The starting design is a 63-residue minibinder with two helices joined by a glycine-rich loop. The first helix is heavily charged, and the second carries most of the hydrophobic side chains. It has no well-defined position on its target, the phage tail assembly chaperone protein (TAC) from an unclassified Clostridium.

Target sequence: MKRLVITEDQYRKPLLSLNLGGKEYIIKEVYGKYADEMFDIADKIQETKEGTKEQMQLINEMMNLVLCKANNVPEDVYNKLSFTVKMEIFEAIQDNAEESKEDLKKTETVIEK

Starting binder: QSERERAERREKRRQLKEARRRLREVEEGGGGEEEREEAFREYMRPFVLYLQFFASIFREELQ

Predicted complex (target, then binder):
Amino acid sequence: MKRLVITEDQYRKPLLSLNLGGKEYIIKEVYGKYADEMFDIADKIQETKEGTKEQMQLINEMMNLVLCKANNVPEDVYNKLSFTVKMEIFEAIQDNAEESKEDLKKTETVIEK
Amino acid sequence: QSERERAERREKRRQLKEARRRLREVEEGGGGEEEREEAFREYMRPFVLYLQFFASIFREELQ
Repeated sequence: MKRLVITEDQYRKPLLSLNLGGKEYIIKEVYGKYADEMFDIADKIQETKEGTKEQMQLINEMMNLVLCKANNVPEDVYNKLSFTVKMEIFEAIQDNAEESKEDLKKTETVIEK
Repeated sequence: QSERERAERREKRRQLKEARRRLREVEEGGGGEEEREEAFREYMRPFVLYLQFFASIFREELQ
């Protein structure tokens, strides 16, 4: 009898290796209900006036969702990071997520030729 | 359409990285509180727009 093994890396692509205070965290793709929550927060951010505390709180909520709730960064570690550092981390995650998608599209195009 | 969308995303990313560089320069150059607040807003604006592109990537996969 053959066993089907699907590892987390096969269905949740790693996006960033993050070292915080000497401890390493592997940040992976957002999935399931967390992806739905991320969409809801993104919509709320879009509706919020630019530069307000409300918008900053929503942005922090999205970053907490991605790093803590959907991944393994402890909230007490996350809360010690400055807002600017949080944004830099999230920017790197976004960059890697976009590059991964482009690589797949390029591969598909070559195969069709 | 798809190429135009990708070009827009690359331009937004370029603007974001430029704004982050400027914020860092103001912080390292010892700029005043008002100057730092302005540079932060200039970074936050494109960051919010870039978040929309990030979310859209996952929406395409969930269709």

All the structures and binding effects here are computed predictions, with no lab measurement behind them. Every swap is made in the binder, and each round is compared with the working design, meaning the best one so far.

## Round 1: Position 40

Phe40Tyr appears to have no effect on predicted binding. It adds a hydroxyl to a ring on the second helix, but the binder's placement is uncertain with either residue, so Phe40 stays.

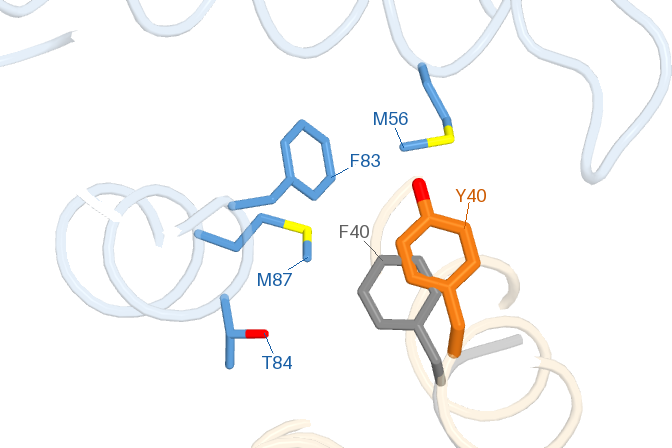
Phe40Tyr with target Met56, Phe83, Thr84 and Met87, with the old side chain in gray, the new one in orange and target residues in blue. The close-ups each come from a single predicted structure, whose polar contacts are dashed; the description keeps to bonds found in a majority of the models.

## Round 2: Position 62

With the working design as the baseline, Leu62Ile leaves predicted affinity about where it was. Moving the branch point of this side chain near the C-terminus does not settle the binder, and the swap is dropped.

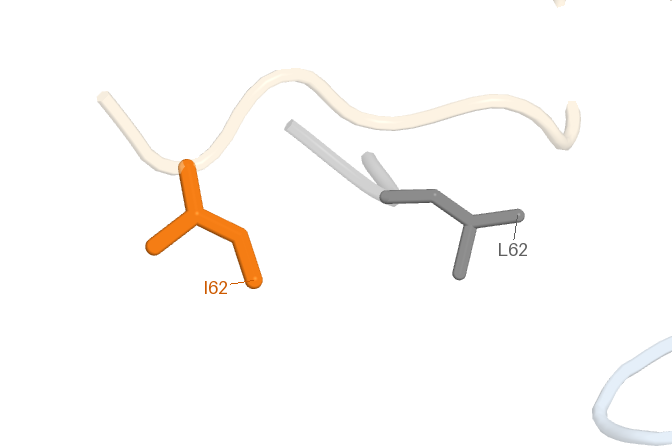
Leu62Ile, with the old binder laid onto the new pose and no target residue close enough to draw.

## Round 3: Positions 45, 55, 58 and 59

Quick pass on Arg45Met, Ala55Leu, Phe58Ile and Arg59Asp: the set seems binding-neutral in the model. It does produce identifiable contacts. Binder Leu55 lies against target Met38, Phe39 and Ala42, and binder Ile58 against target Met38 and Phe39. The binder's Asp59 also meets that Phe39, while its Met45 touches target Glu50.

This points to a hydrophobic patch on the target, but the contacts don't explain why reaching it brings no gain. None of the swaps is kept.

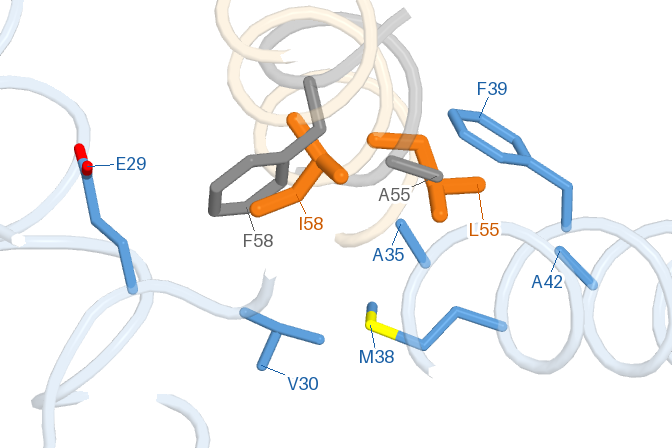
Phe58Ile and Ala55Leu with target Val30, Ala35, Met38, Phe39 and Ala42.

## Round 4: Positions 16 and 51

With Leu16Arg and Leu51Met, predicted binding comes out weaker than for the working design. One adds charge to the first helix, and the other puts a more flexible hydrophobe on the second. There is no reliable pose to show which matters, and both leucines stay.

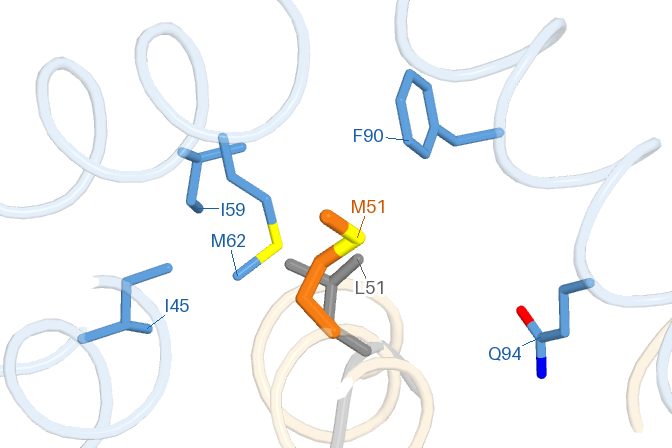
Leu51Met with target Ile45, Ile59, Met62, Phe90 and Gln94.

## Round 5: Positions 43, 44, 48 and 57

Honestly, the Tyr43Asp, Met44Leu, Val48Phe and Ile57Val mutant looks like a step backward in the prediction. Trading a ring for an acid while reshaping three hydrophobes changes the second helix considerably. The binder remains unplaced, so no contact explains the loss, and the set is discarded.

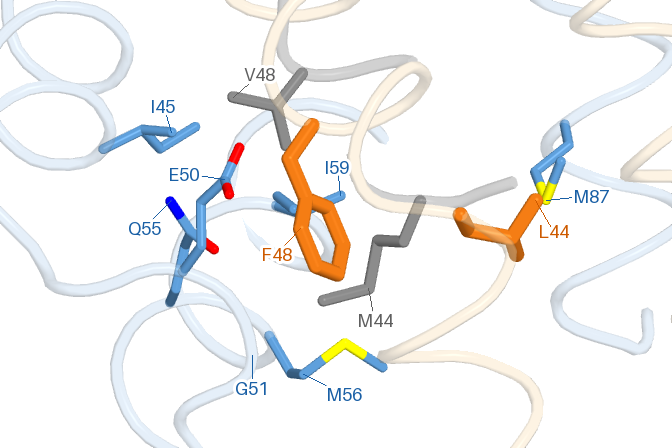
Val48Phe and Met44Leu with target Ile45, Glu50, Gln55, Met56, Ile59 and Met87.

## Round 6: Positions 13, 16, 50 and 51

Together, Arg13Pro, Leu16Phe, Tyr50Phe and Leu51Ile appear to impair predicted binding. Proline lacks the backbone NH that a helix needs for hydrogen bonding, which makes it a plausible suspect. Without a settled pose or separate tests that is only a guess, and all four are dropped.

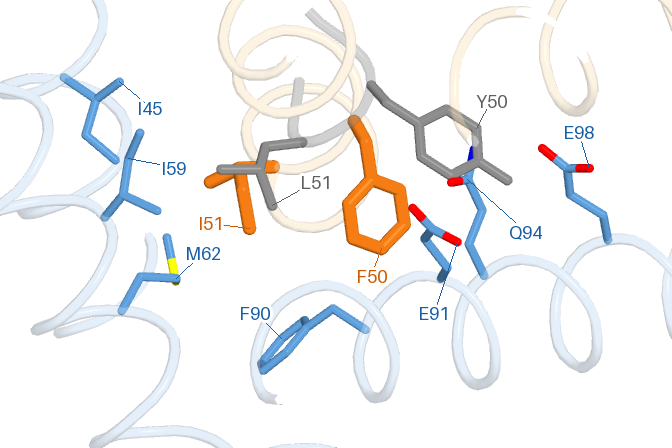
Tyr50Phe and Leu51Ile with target Ile45, Met62, Phe90, Glu91 and Gln94.

## Round 7: Positions 16, 45, 53 and 62

Against the working design, Leu16Thr, Arg45Tyr, Phe53His and Leu62Ala lower predicted affinity. Three of them reduce hydrophobic surface and the other removes a positive charge. The model still can't place the binder, so the cause is unresolved and nothing carries forward.

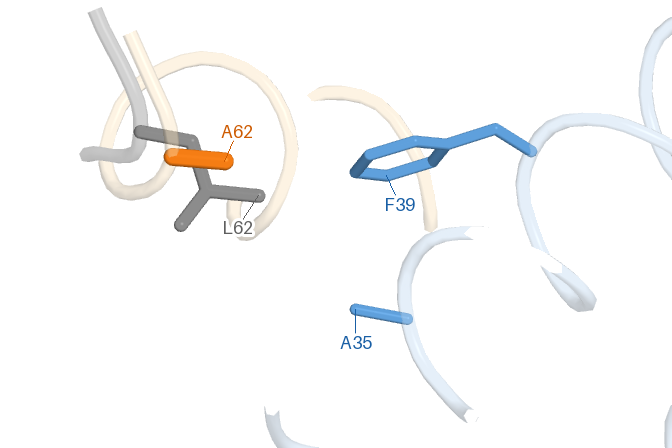
Leu62Ala with target Ala35 and Phe39.

## Round 8: Position 43

Quick pass on Tyr43Lys: it seems to hurt modelled binding. Since this is a lone swap, the loss belongs to position 43. Both charged replacements tried here, Asp and Lys, occur in losing designs, which suggests the ring is useful, though there are no dependable contacts to confirm it. Tyr43 stays.

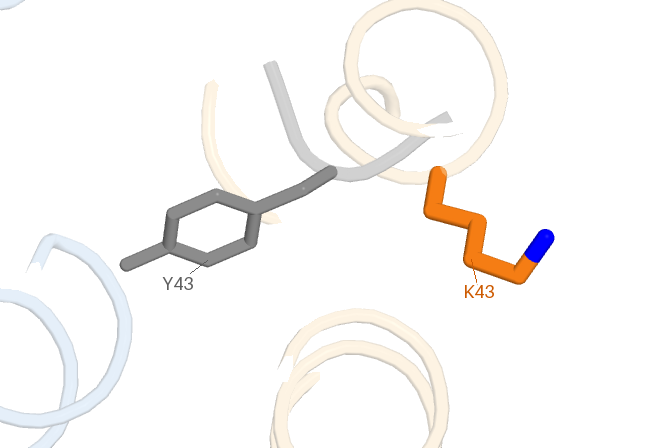
Tyr43Lys, with the old binder laid onto the new pose and no target residue near enough to show.

## Round 9: Positions 48, 54, 59 and 62

With Val48Thr, Phe54Tyr, Arg59Val and Leu62Tyr, computed binding comes out weaker than for the working design. The set adds hydroxyls at three hydrophobic positions, and these can be costly to bury without partners. The pose is too uncertain to check that idea, and the swaps are rejected.

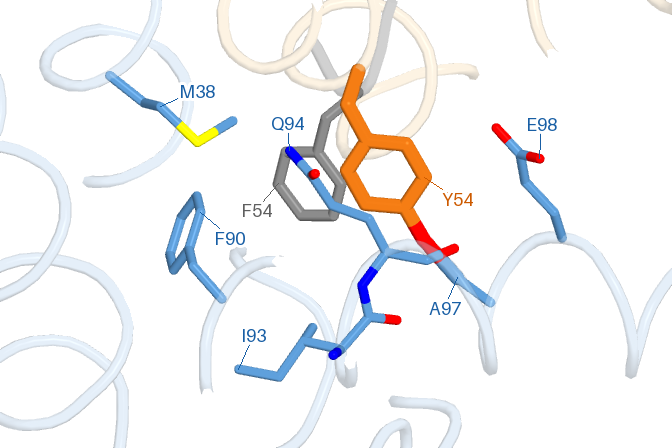
Phe54Tyr with target Met38, Phe90, Ile93, Gln94 and Ala97.

## Round 10: Position 53

Honestly, the Phe53Met mutant looks like a wash in the model. The new methionine makes no consistent contact with the target, which would fit a position outside the main interface. Phe53 is retained.

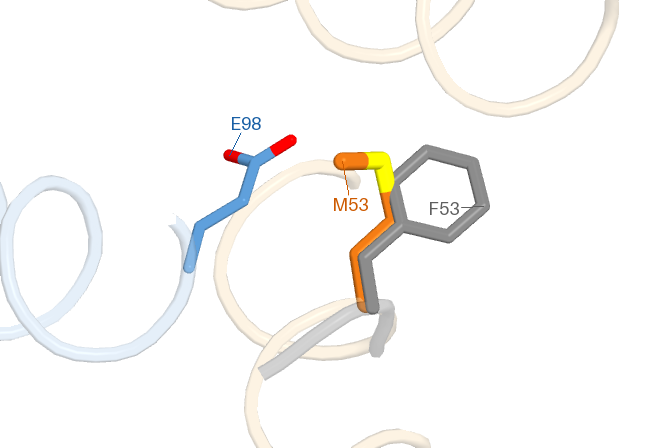
Phe53Met with target Glu98.

## Round 11: Positions 52 and 59

Gln52His and Arg59Asn appear to leave predicted binding unchanged. Both positions remain polar, and the binder still has no clear resting place. The working design is still the starting sequence.

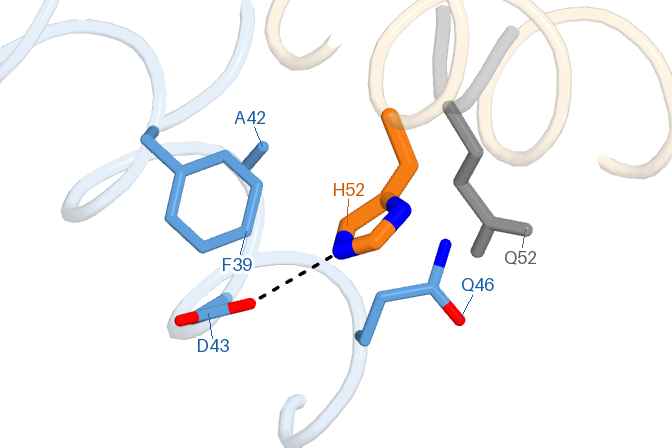
Gln52His with target Phe39, Ala42, Asp43 and Gln46.

## Round 12: Position 55

With the working design as the baseline, Ala55Val raises predicted affinity. The previously unplaced binder now takes up a defined pose, with its Val55 nestled against target Phe39 and Ala42.

Valine's extra methyl groups probably fill space that alanine leaves open on this nonpolar patch. Leucine reached the same patch in round 3 without a gain, but it had three companions, so that is no clean comparison of size. Val55 joins the working design.

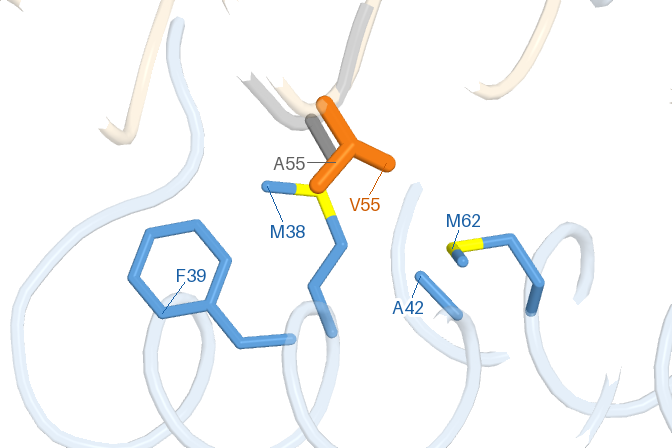
Ala55Val with target Met38, Phe39, Ala42 and Met62.

## Round 13: Positions 51 and 54

Quick pass on Leu51Glu and Phe54Ser: they seem to hurt predicted binding badly. In the working design, binder Leu51 rests on target Met62 and Phe90, and binder Phe54 covers target Phe90, Ile93, Gln94 and Ala97. After the swaps, the defined pose is gone.

The likely reason is that glutamate brings a charge into a greasy site while serine leaves most of the ring's space empty. Their shares of the loss can't be separated, and both are rejected.

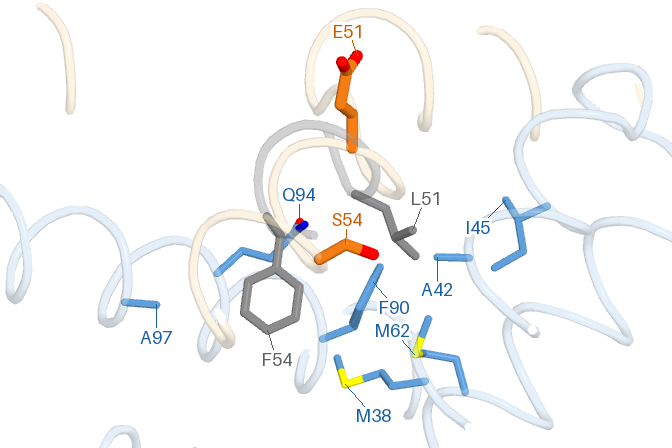
Phe54Ser and Leu51Glu with target Met38, Ile45, Met62, Phe90, Gln94 and Ala97.

## Round 14: Positions 47 and 52

With Phe47Val and Gln52Arg, predicted binding comes out about equal to the working design. Binder Phe47 touches target Ile59, Met87 and Phe90, whereas the smaller valine touches Phe83 and Met87. Binder position 52 lies against target Gln46 either way.

Nearby, binder Tyr43 shifts from target Met87 to Phe83 and Thr84, and binder Met44 picks up Phe83, while binder Phe40 loses Met87. This repacking may offset the missing ring. Neither swap is kept.

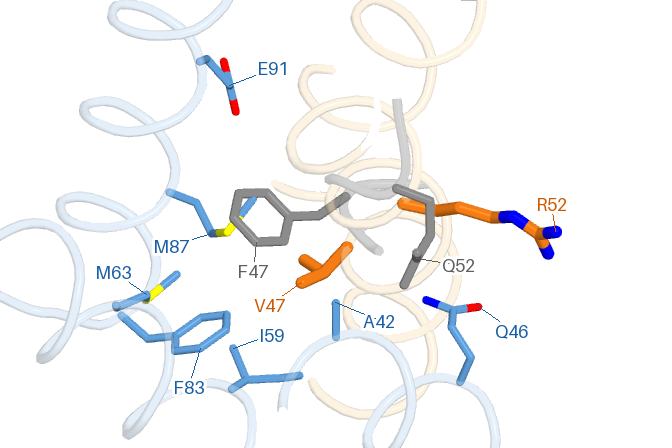
Phe47Val and Gln52Arg with target Gln46, Ile59, Met63, Phe83 and Met87.

## Round 15: Positions 50 and 51

Honestly, the Tyr50Arg and Leu51Met mutant looks like an improvement in the prediction. Binder Tyr50 leans on target Gln94 and hydrogen-bonds to Asp95. Arginine keeps the Gln94 contact and forms salt bridges with target Asp95 and Glu98. Binder Met51 sits on target Met62 and Phe90, just as leucine did.

Elsewhere, binder Tyr43 and Phe47 gain contact with target Glu91, and binder Arg9 loses its salt bridge to Glu98. Putting a positive charge beside this acidic stretch is the most appealing explanation, though neither swap is tested alone. Both carry forward.

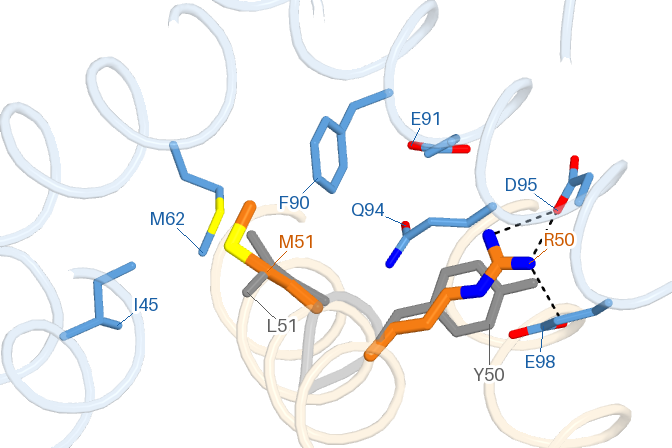
Tyr50Arg and Leu51Met with target Met62, Phe90, Gln94, Asp95 and Glu98.

## Round 16: Positions 9 and 58

Arg9Ser and Phe58Ile appear to improve predicted binding. Binder Arg9 only rests against target Glu98 at this point, and serine hydrogen-bonds to it. Binder Ile58 keeps the phenylalanine's contacts with target Met38 and Phe39 but gives up Val30. The salt bridge from binder Arg24 to target Glu88 also disappears.

A more compact side chain may suit the patch better, but the contacts don't clearly account for the gain. Both swaps enter the working design.

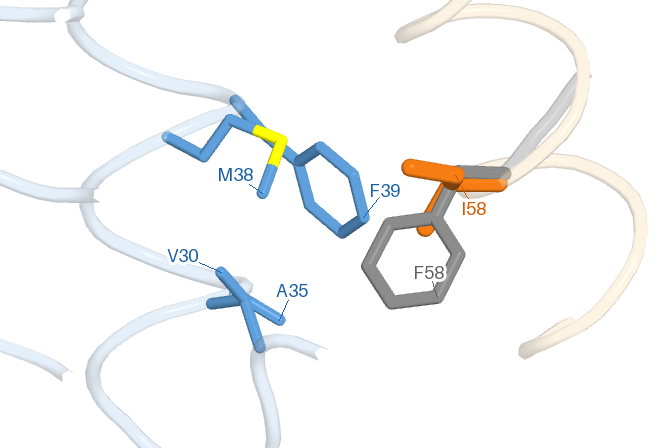
Phe58Ile with target Val30, Ala35, Met38 and Phe39.

## Round 17: Positions 47 and 54

Relative to the working design, Phe47Lys and Phe54Gln lower predicted affinity sharply. Binder Lys47 gains a salt bridge to target Glu91 but loses the ring's contact with Phe90. Binder Gln54 hydrogen-bonds to target Glu98 but no longer covers Ala97. The first helix also loses its links to target Glu91, Glu98 and Glu99.

The new polar bonds apparently can't repay the lost nonpolar packing. Valine was tolerated at 47 in round 14, so hydrophobic character may matter more there than the ring itself. Both phenylalanines stay.

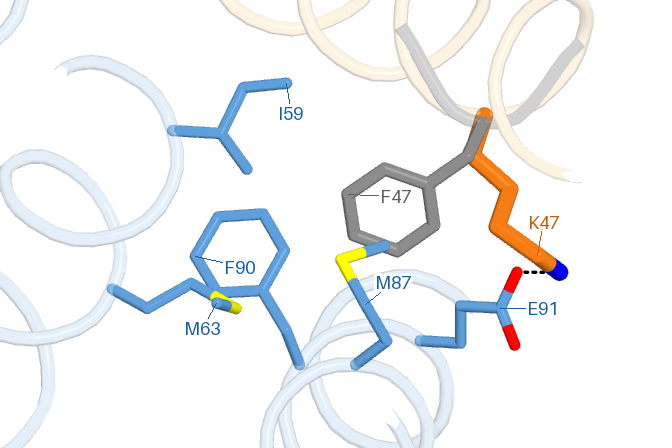
Phe47Lys with target Ile59, Met63, Met87, Phe90 and Glu91.

## Round 18: Positions 9, 40, 59 and 61

Quick pass on Ser9Lys, Phe40Lys, Arg59Tyr and Glu61Ile: the set seems to hurt modelled binding a great deal. Binder Phe40 sits against target Met56, Phe83 and Met87, while lysine there finds no lasting partner. Binder Tyr59 still touches target Phe39 but can't keep arginine's salt bridge to Asp43.

The binder also loses Ser9's hydrogen bond to target Glu98, Glu61's salt bridge to target Lys101, and Lys17's salt bridge to target Glu91. With a hydrophobic anchor and several polar links going at once, no single swap can be blamed. All are discarded.

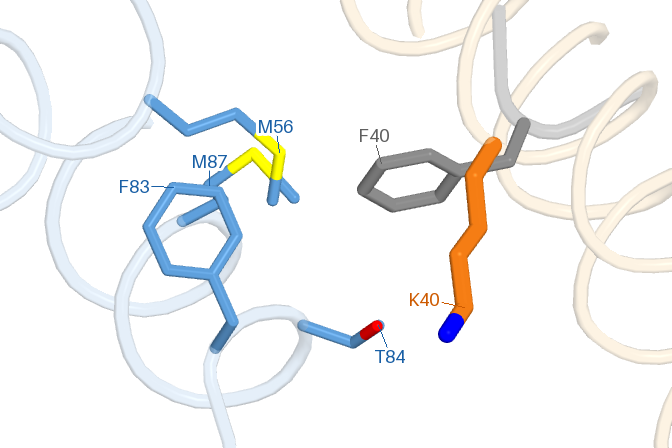
Phe40Lys with target Met56, Phe83, Thr84 and Met87.

## Round 19: Positions 16, 24, 41 and 44

With Leu16Thr, Arg24His, Arg41Met and Met44Phe, predicted binding comes out stronger than for the working design. Binder Phe44 keeps methionine's contacts with target Met56, Phe83 and Met87 and extends to Gln55 and Ile59. Binder His24 hydrogen-bonds to target Glu88, where arginine had no steady partner. The binder's Thr16 touches target Glu91 as leucine did, and its position 41 only grazes the target either way.

Binder Arg50 adds a salt bridge to target Glu91 and binder Met51 reaches Ile59, although Ser9's hydrogen bond is lost. Fuller packing by Phe44 is a plausible contributor, but the gain belongs to the set, and all four are kept.

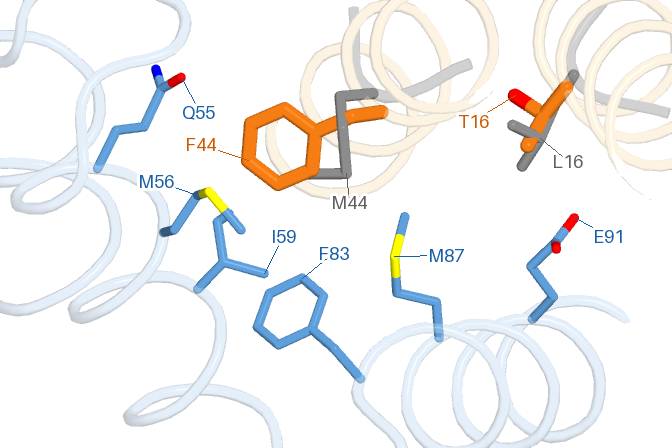
Met44Phe and Leu16Thr with target Gln55, Met56, Ile59, Phe83, Met87 and Glu91.

## The resulting design

The best design overall is the one from round 19, carrying Arg9Ser, Leu16Thr, Arg24His, Arg41Met, Met44Phe, Tyr50Arg, Leu51Met, Ala55Val and Phe58Ile. It is predicted to bind far better than the start, and its interface is modelled with confidence.

Final binder: QSERERAESREKRRQTKEARRRLHEVEEGGGGEEEREEAFMEYFRPFVLRMQFFVSIIREELQ

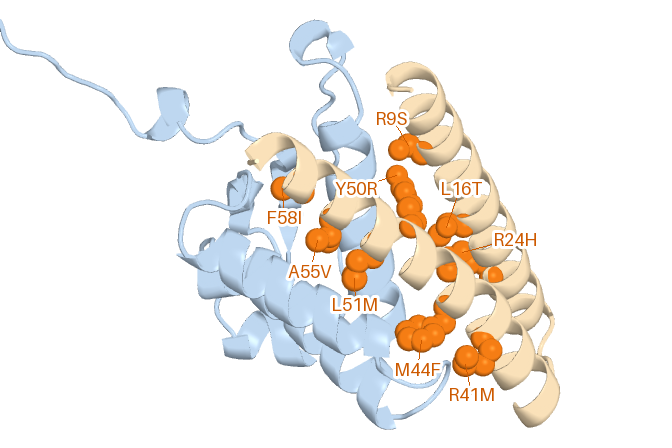
The whole final complex, with the target in pale blue, the binder in pale orange and side chains that differ from the start as orange spheres.

## What this target wants

The predictions favor a hydrophobic stripe along the binder's second helix. At one end, Phe40 and Phe44 cover target Met56, Phe83 and Met87. In the middle, Phe47 and Met51 meet target Phe90, Val48 touches target Ile59, and Phe54 lies over target Gln94 and Ala97. At the other end, aliphatic Val55, Ile58 and Leu62 gather around target Phe39. Valine at 55 is the only gain traced to a single swap.

Around that stripe, the models favor positive charges and hydrogen-bond donors facing the target's acids. Binder Arg13, Lys17, Arg20 and Arg50 pair with the stretch made up of target Glu91, Asp95, Glu98 and Glu99. Binder His24 and Tyr43 hydrogen-bond to target Glu88 and Glu91 respectively, while binder Arg45 and Arg59 pair with target Glu50 and Asp43.

The predictions argue against lysine in place of binder Tyr43, and against charged or polar residues at binder positions 40, 47, 51 and 54, although that second warning rests on combined swaps. They favor adding salt bridges at the rim of the interface while keeping its center hydrophobic.